# Side-chain replacements in a nanobody against an addiction module antidote protein

Methionine recurs across the largely helical surface studied here, offering flexible, nonpolar side chains among charged and polar neighbours. The surface belongs to an addiction module antidote protein from Desulfovibrionaceae, and the binder was a 115-residue nanobody, numbered sequentially along its chain. All structures and all verdicts on binding came from computation, not experiment.

Target sequence: MSKELRGAVPFDEGMADMYRKNPEMAAGMLNQCLEDGDAEMLLVTLRQIAKAFGGVSHVAEMAGLSETSLYRTLSRNGNPNLKTLMSISNVIGMRLAFVPKTPSSARP

Starting nanobody: EVQLVESGGGLVQAGESLRLSCAASGSTSPIQLMGWYRQPPGKQREGVAAINSEGSIAYAESVKGRFAISKANAKNTVYLQMNSLRPEDTAVYYCKVVVGRTGYWGQGTQVTVSS

Predicted starting complex, target first:
């Protein structure tokens, strides 16, 4: 209500704080992107989570990638290769896993 | 196995208000996140507002001060009060819910704001 509240947290920063506090919820966000095949939302979600872990620069350093390379990989049309995605996942405290689909829901 | 039912969209004039609702059913576990995303014509889906189980809220800068997210825990329902609507708010609005490590999207509801 008050206009003096200039501490408005952009959506990305607010989500980053939530992800930091609840890695299960962060995994839920990522898993839905993968289930939908929504690469653009996946990249958005990864950038938000990277902010929770010190930003893209820090995640790049920890993953052994150049900042430029990681920024390009997570850009609008990025397509992280498997090794890059595994490295990012490790930095954010996650690991990739295959989960079988439910047969009745998976069949068009 | 969570099912989401969205409602409240429609066609309105700039400056008017709409209230979206999204009721989640089928969850026996606490919902960790409820929120609203939107997809404007020809653009990618973007976050609008989210509220977690502890009551923390995030808003997109473009809607802050105009939109208010809230929830009714007893009904597993999240609301988005959209005031002072602008043509750029035109989009399909999607409910998002996360339970455990699983996310769910609603079917989407169209909001159209004419000038």
């Amino acid at each position: 209500m008050s206009k003096e509240l200039r501490g408005a947290v952009p959506f990305d920063e607010g989500m980053a704080d939530m992800y930091r506090k609840n890695p299960e919820m962060a995994a839920g966000m990522l898993n839905q992107c993968l289930e939908d095949g929504d690469a653009e939302m996946l990249l958005v979600t990864l950038r938000q989570i990277a902010k929770a872990f010190g930003g893209v620069s820090h995640v790049a350093e920890m993953a052994g990638l150049s900042e430029t390379s990681l920024y390009r990989t997570l850009s609008r049309n990025g397509n992280p290769n498997l090794k890059t995605l595994m490295s990012i996942s490790n930095v954010i405290g996650m690991r990739l896993a295959f989960v079988p689909k439910t047969p009745s829901s998976a069949r068009p | 196995e969570v099912q989401l039912v969205e409602s409240g969209g429609g066609l309105v004039q700039a400056g008017e208000s709409l209230r979206l609702s999204c009721a989640a059913s089928g969850s026996t576990s606490p919902i960790q996140l409820m929120g609203w995303y939107r997809q404007p014509p020809g653009k990618q889906r973007e976050g609008v507002a989210a509220i977690n189980s502890e009551g923390s809220i995030a808003y997109a800068e473009s809607v802050k001060g105009r939109f208010a997210i809230s929830k009714a825990n007893a009904k597993n329902t999240v609301y988005l009060q959209m005031n002072s609507l602008r043509p750029e708010d035109t989009a399909v609005y999607y409910c998002k819910v996360v339970v455990g490590r699983t996310g769910y999207w609603g079917q989407g509801t169209q909001v159209t704001v004419s000038s």

In the starting model, CDR1 lay against target M15, N22 and M25, CDR2 against F11, G14 and M18, and CDR3 along the helix from E24 to Q32. Framework residues also reached the target, including F11 and M41. Each mutant was made from, and compared with, the best design so far, called the working design.

## R101I/G103S

In CDR3, R101 rested against target E24 and A27, formed a salt bridge with E24 and hydrogen-bonded through its backbone to N31. G103 only grazed target G28 and Q32. The mutant underperformed in silico and was set aside. I101 still touched E24, and S103 met target Q32, but the salt bridge and the N31 bond were gone. So were the hydrogen bonds from binder Q32 to target N22 and from binder Y104 to target Q32. These polar losses may explain the decline, though neither replacement could be blamed alone.

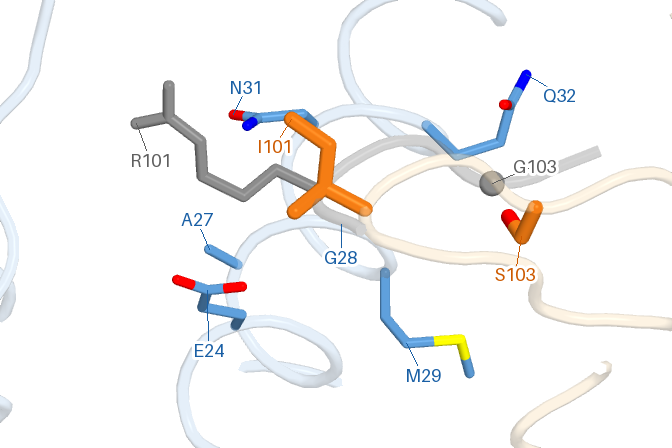
R101I/G103S near target E24, G28, N31 and Q32, with old side chains in gray, new ones in orange and target residues in blue. In every panel, a dashed line is a polar contact in that particular model; the discussion ignores those that don't recur across predictions.

## S56D

S56, in CDR2, made only slight contact with target M18. Replacing it with aspartate increased predicted affinity, and S56D entered the working design. D56 formed a salt bridge with target K21, although it also lay near the like charge of D17. Elsewhere, binder L33 gained contact with M29 and binder K64 left A8. The attraction to K21 probably outweighed the repulsion.

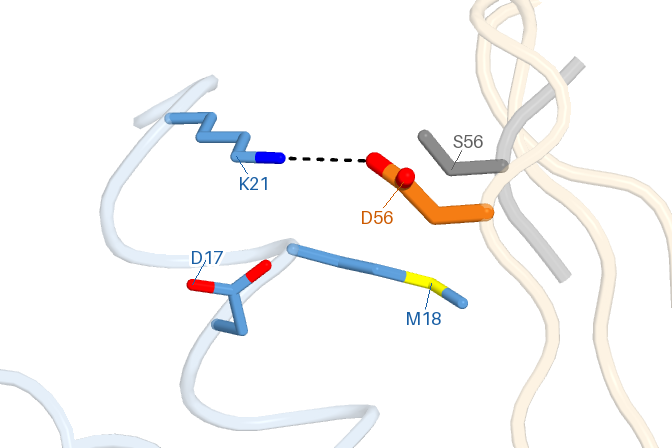
S56D beside target D17, M18 and K21.

## V98I/G103S

V98, in CDR3, sat against target M25, G28 and M29, while G103 lay at the margin of G28 and Q32. This mutant scored above the working design, and both replacements were carried forward. I98 contacted M25 and M29, and S103 hydrogen-bonded to the backbone of G28. Framework W105 moved from target Q32 onto M29 and M41, while binder L33 lost M29 and Y104 lost its bond to target Q32. The larger isoleucine may have fitted the methionines more fully, and the serine may have steadied the loop, but their contributions were not separated.

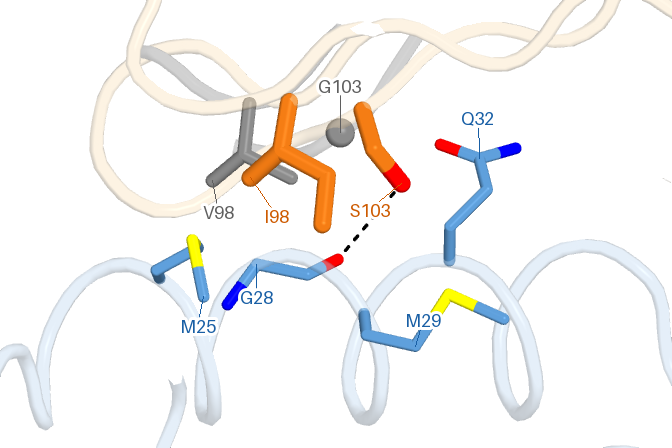
V98I/G103S with target M25, G28, M29 and Q32.

## G100N/S103R

G100, in CDR3, skimmed target E24, M25 and G28, and S103 held the bond to the G28 backbone. The mutant was a far poorer predicted binder. N100 found no stable partner. R103 lay against target M29 and Q32, made a backbone hydrogen bond to the latter and formed a salt bridge with D36. However, framework Y37 and R45 both lost target M41, and binder Q32 lost its bond to N22. The new charge pair apparently could not repay the disturbance to the surrounding interface.

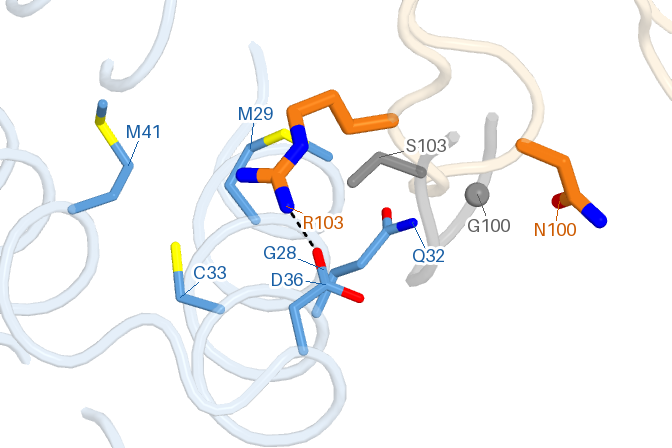
G100N/S103R in close-up, with target M29, Q32, D36 and M41.

## I98L/S103A

These replacements altered I98, seated on target M25 and M29, and S103, bonded to G28. Predicted affinity decreased sharply, and the complex could not be modelled with confidence. Leucine branches farther from the backbone than isoleucine, and alanine lacks the serine hydroxyl. Either difference could have mattered.

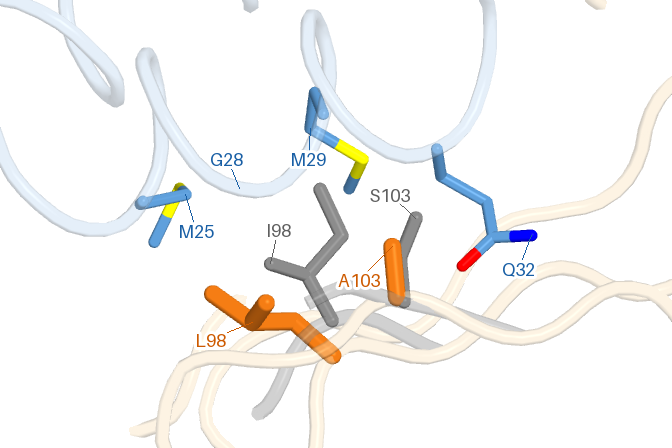
I98L/S103A near target M25, G28, M29 and Q32.

## I98T

Here only I98, the contact with target M25 and M29, was changed. The mutant scored far below the working design and yielded no reliable binding orientation. Threonine shares the β-branching of isoleucine but is smaller and polar. The result suggested that this methionine patch needs a nonpolar partner, and that branching alone does not suffice.

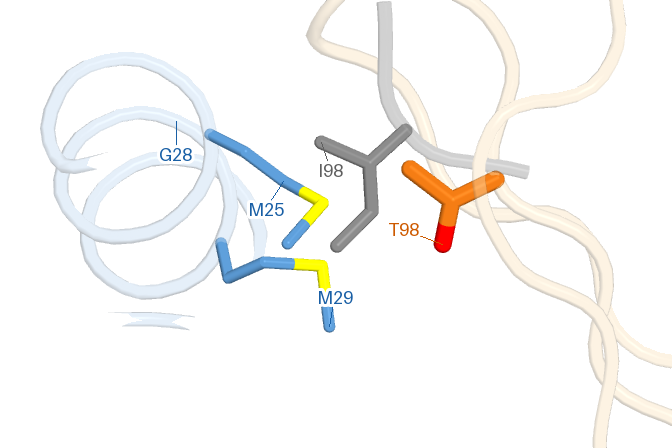
I98T beside target M25, G28 and M29.

## R101L/S103G

R101 touched target E24, paired with its charge and made the backbone bond to N31, while S103 bonded to G28. Predicted affinity was essentially unchanged, so the working design stood. L101 kept both the E24 contact and the N31 bond. G103 gave up the G28 bond, binder Y104 and W105 returned to target Q32, and W105 left M41. Neither the salt bridge nor the serine bond seemed indispensable, although these regained contacts may have masked a cost.

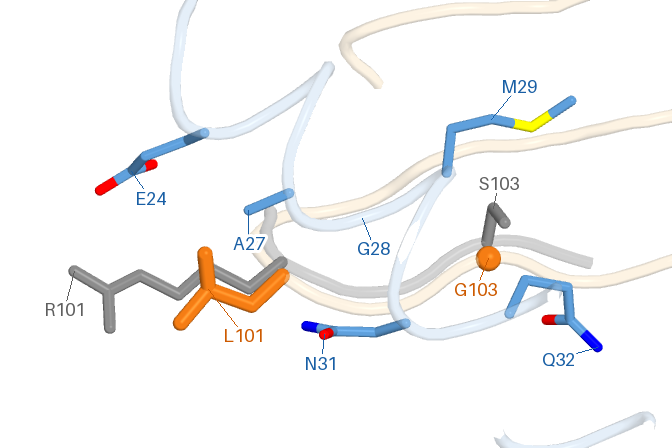
R101L/S103G with target E24, G28, N31 and Q32.

## G100D/S103T

G100 lay lightly against target E24, M25 and G28, and S103 supplied its hydroxyl to the G28 backbone. The mutant was predicted to bind much more weakly, with no trustworthy model of the complex. An aspartate near E24 might have been repelled, or the extra methyl group of threonine might have crowded the helix. Neither explanation could be checked.

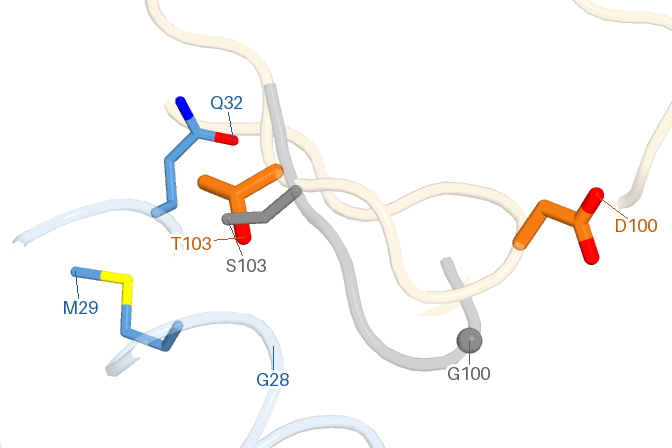
G100D/S103T in close-up, with target G28, M29 and Q32.

## I57P/I98V

I57, in CDR2, touched target G7 and shared a backbone-to-backbone hydrogen bond with A8, while I98 covered M25 and M29. The pair underperformed severely in silico, leaving the binder's placement uncertain. Proline restricts the backbone and has no amide hydrogen, so it may have disrupted pairing with the target's N-terminal loop. The smaller valine at 98 could also have contributed.

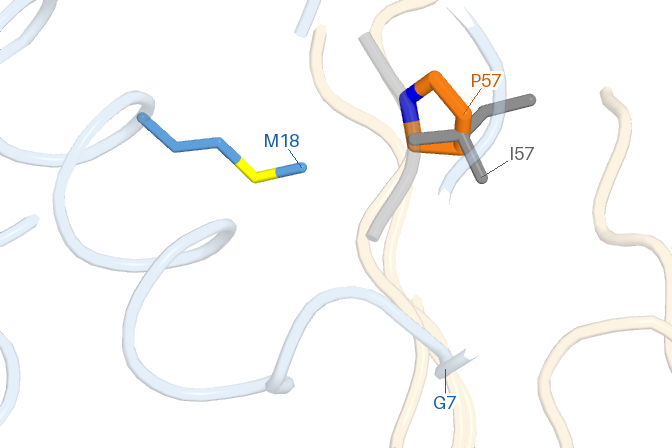
I57P with target G7 and M18.

## N52T

N52, in CDR2, rested on target M18. The threonine mutant scored level with the working design and was not adopted. T52 retained M18 and binder D56 also reached it, but binder Q32 lost both N22 and M25. Position 52 appeared not to depend on the asparagine amide.

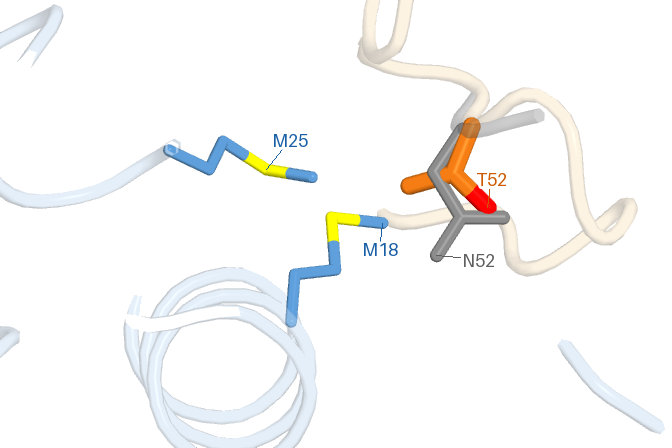
N52T near target M18 and M25.

## I98V/T102S

I98 contacted target M25 and M29, whereas T102, also in CDR3, only brushed target G28 and Q32. Predicted affinity decreased markedly. V98 still reached both methionines, and S102 remained marginal. Yet binder W105 lost M29, Y37 lost M41, and Y59 lost its backbone bond to V9. Trimming these side chains may have loosened the wider fit, although the local contacts explained little of so large a decline.

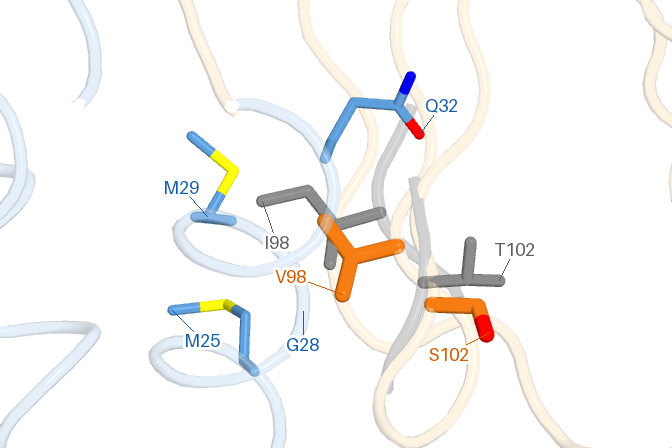
I98V/T102S with target M25, G28, M29 and Q32.

## I98T/R101K

This mutant changed I98, on target M25 and M29, together with R101, the partner of E24 and N31. It was a much poorer predicted binder, and no dependable complex emerged. Lysine preserved the positive charge but did not rescue the design. Because I98T alone had behaved similarly, the threonine was probably a sufficient cause.

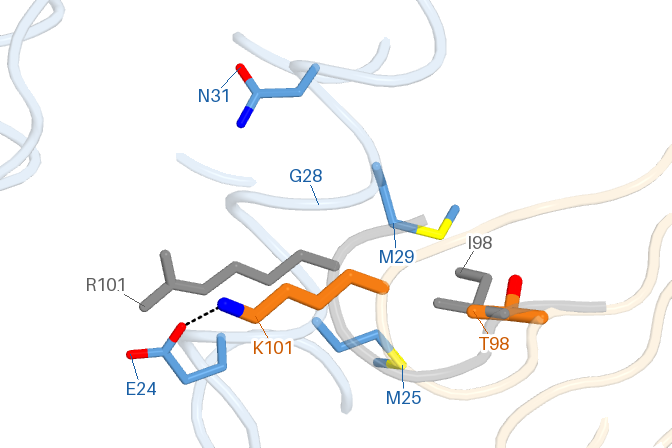
I98T/R101K with target E24, M25, M29 and N31.

## I57S/I98L

I57 lay against target G7 and paired with the A8 backbone, and I98 sat on M25 and M29. The mutant scored far below the working design, again without a credible docked structure. Serine can make the same backbone bonds as isoleucine but offers less nonpolar surface. Both mutants containing L98 had now fared badly, hinting that shape mattered there, although leucine was never tested alone.

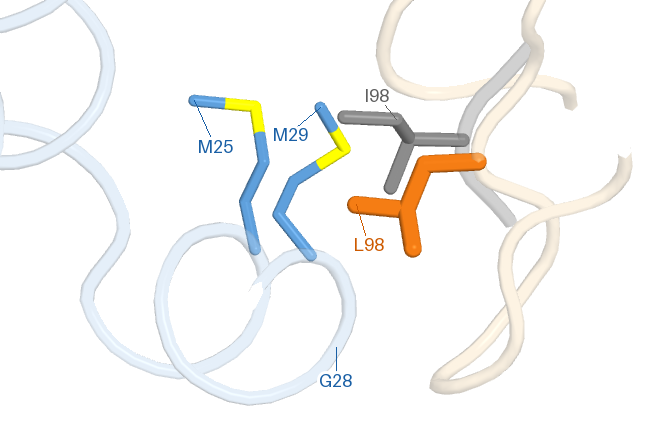
I98L beside target M25, G28 and M29.

## N52F/G100L

N52 contacted target M18, and G100 made glancing contact with E24, M25 and G28. The mutant was a comparable predicted binder, and the working design was kept. F52 spread across G14, M15 and M18, while L100 scarcely reached M25. The binder shifted, moving its L33 from M25 to M18 and breaking the hydrogen bonds from its Q32 to N22 and its Q44 to E40. The added nonpolar contact seemed to be offset by these losses. Glycine was evidently not obligatory at 100 in this combination.

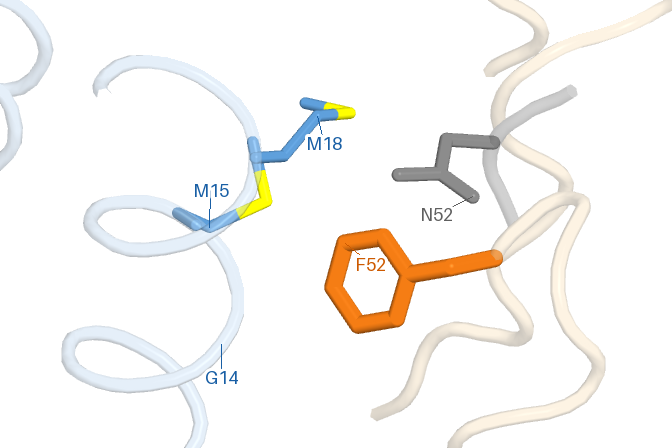
N52F with target G14, M15 and M18.

## D56W/T102L

D56 formed the salt bridge with target K21, close to D17, and T102 lay at the edge of target G28 and Q32. The mutant was predicted to bind more weakly. W56 settled on G14 and M18, and L102 on target Q32. The binder again shifted, with its L33 leaving M25 for M18 and the bonds to N22 and E40 lost. Giving up the K21 salt bridge was a plausible cost, consistent with the earlier gain from S56D, though L102 may have shared responsibility.

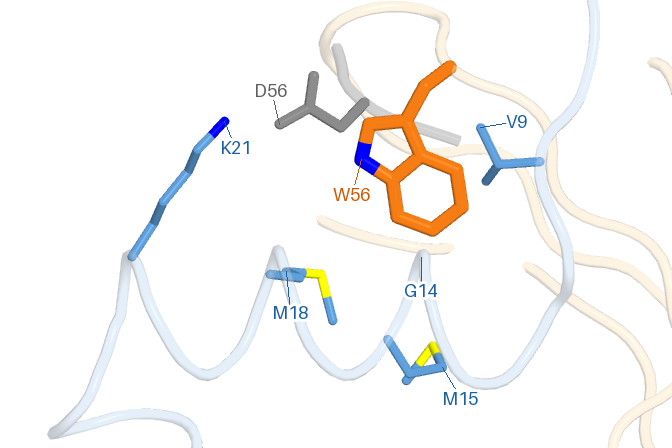
D56W near target G14, M15, M18 and K21.

## Q32S/R101L

Binder Q32, in CDR1, hydrogen-bonded to target N22 and touched M25, while R101 engaged E24 and N31. The mutant outperformed the working design in silico, and both replacements were retained. S32 only just reached N22 and M25. L101 kept the E24 contact and the backbone bond to N31 without a salt bridge. The contacts did not explain the gain. R101L had been neutral alongside S103G, so the benefit could have come from S32 or from leucine in this different setting.

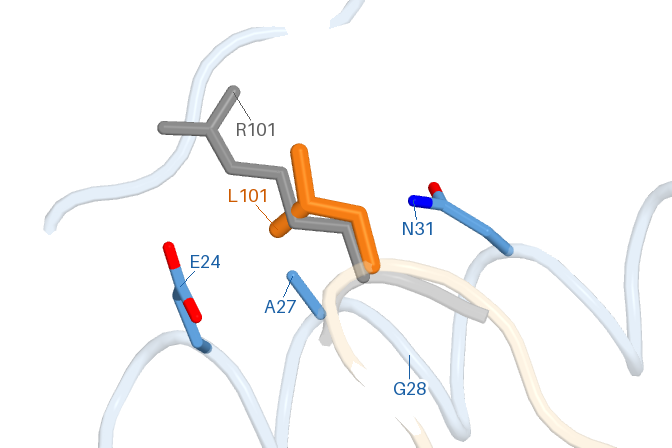
R101L with target E24, A27, G28 and N31.

## The resulting design

The best design overall was Q32S/S56D/V98I/R101L/G103S. It scored far above the starting nanobody, and its interface was predicted with confidence.

Final sequence: EVQLVESGGGLVQAGESLRLSCAASGSTSPISLMGWYRQPPGKQREGVAAINSEGDIAYAESVKGRFAISKANAKNTVYLQMNSLRPEDTAVYYCKVIVGLTSYWGQGTQVTVSS

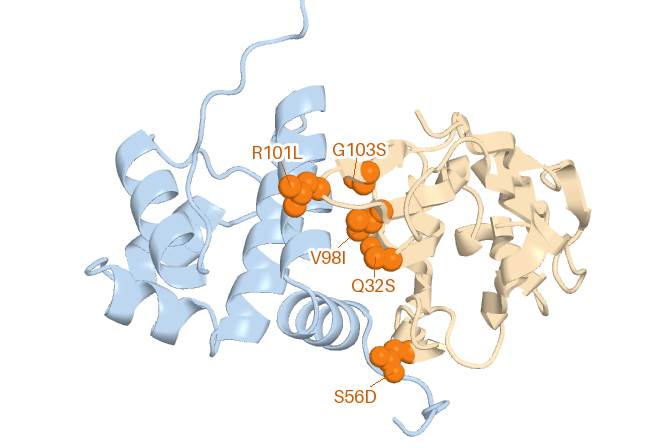
The whole final complex, with the target in pale blue, the binder in pale orange and side chains that differ from the start as orange spheres.

## What the target asks of a binder

The predictions favored nonpolar cover for the target's methionines and F11. Binder I98 lay on M25 and M29, L33 on M15 and M25, and W105 on M29 and M41, with Y37, A50 and A58 against F11. Of these positions only 98 was varied, and isoleucine was preferred. Threonine was strongly disfavored, and every mutant that exchanged I98 for leucine or valine also fared badly, though always with a second replacement.

At the polar margins, the models favored aspartate at binder position 56, opposite target K21. Position 101 needed no positive charge, and leucine served while preserving the backbone bond to N31. Position 103 suited a small residue, with serine able to bond to the G28 backbone, and serine at 32 was favored together with L101. Position 52 was comparatively permissive. The predictions also supported keeping I57 and the CDR2 backbone pairing with the target's N-terminal loop.

On evidence from paired replacements, the choices to avoid were asparagine or aspartate at 100, arginine or threonine at 103, and tryptophan at 56. New contacts brought no predicted advantage in the mutants that shifted the binder or drew its framework away from target M41.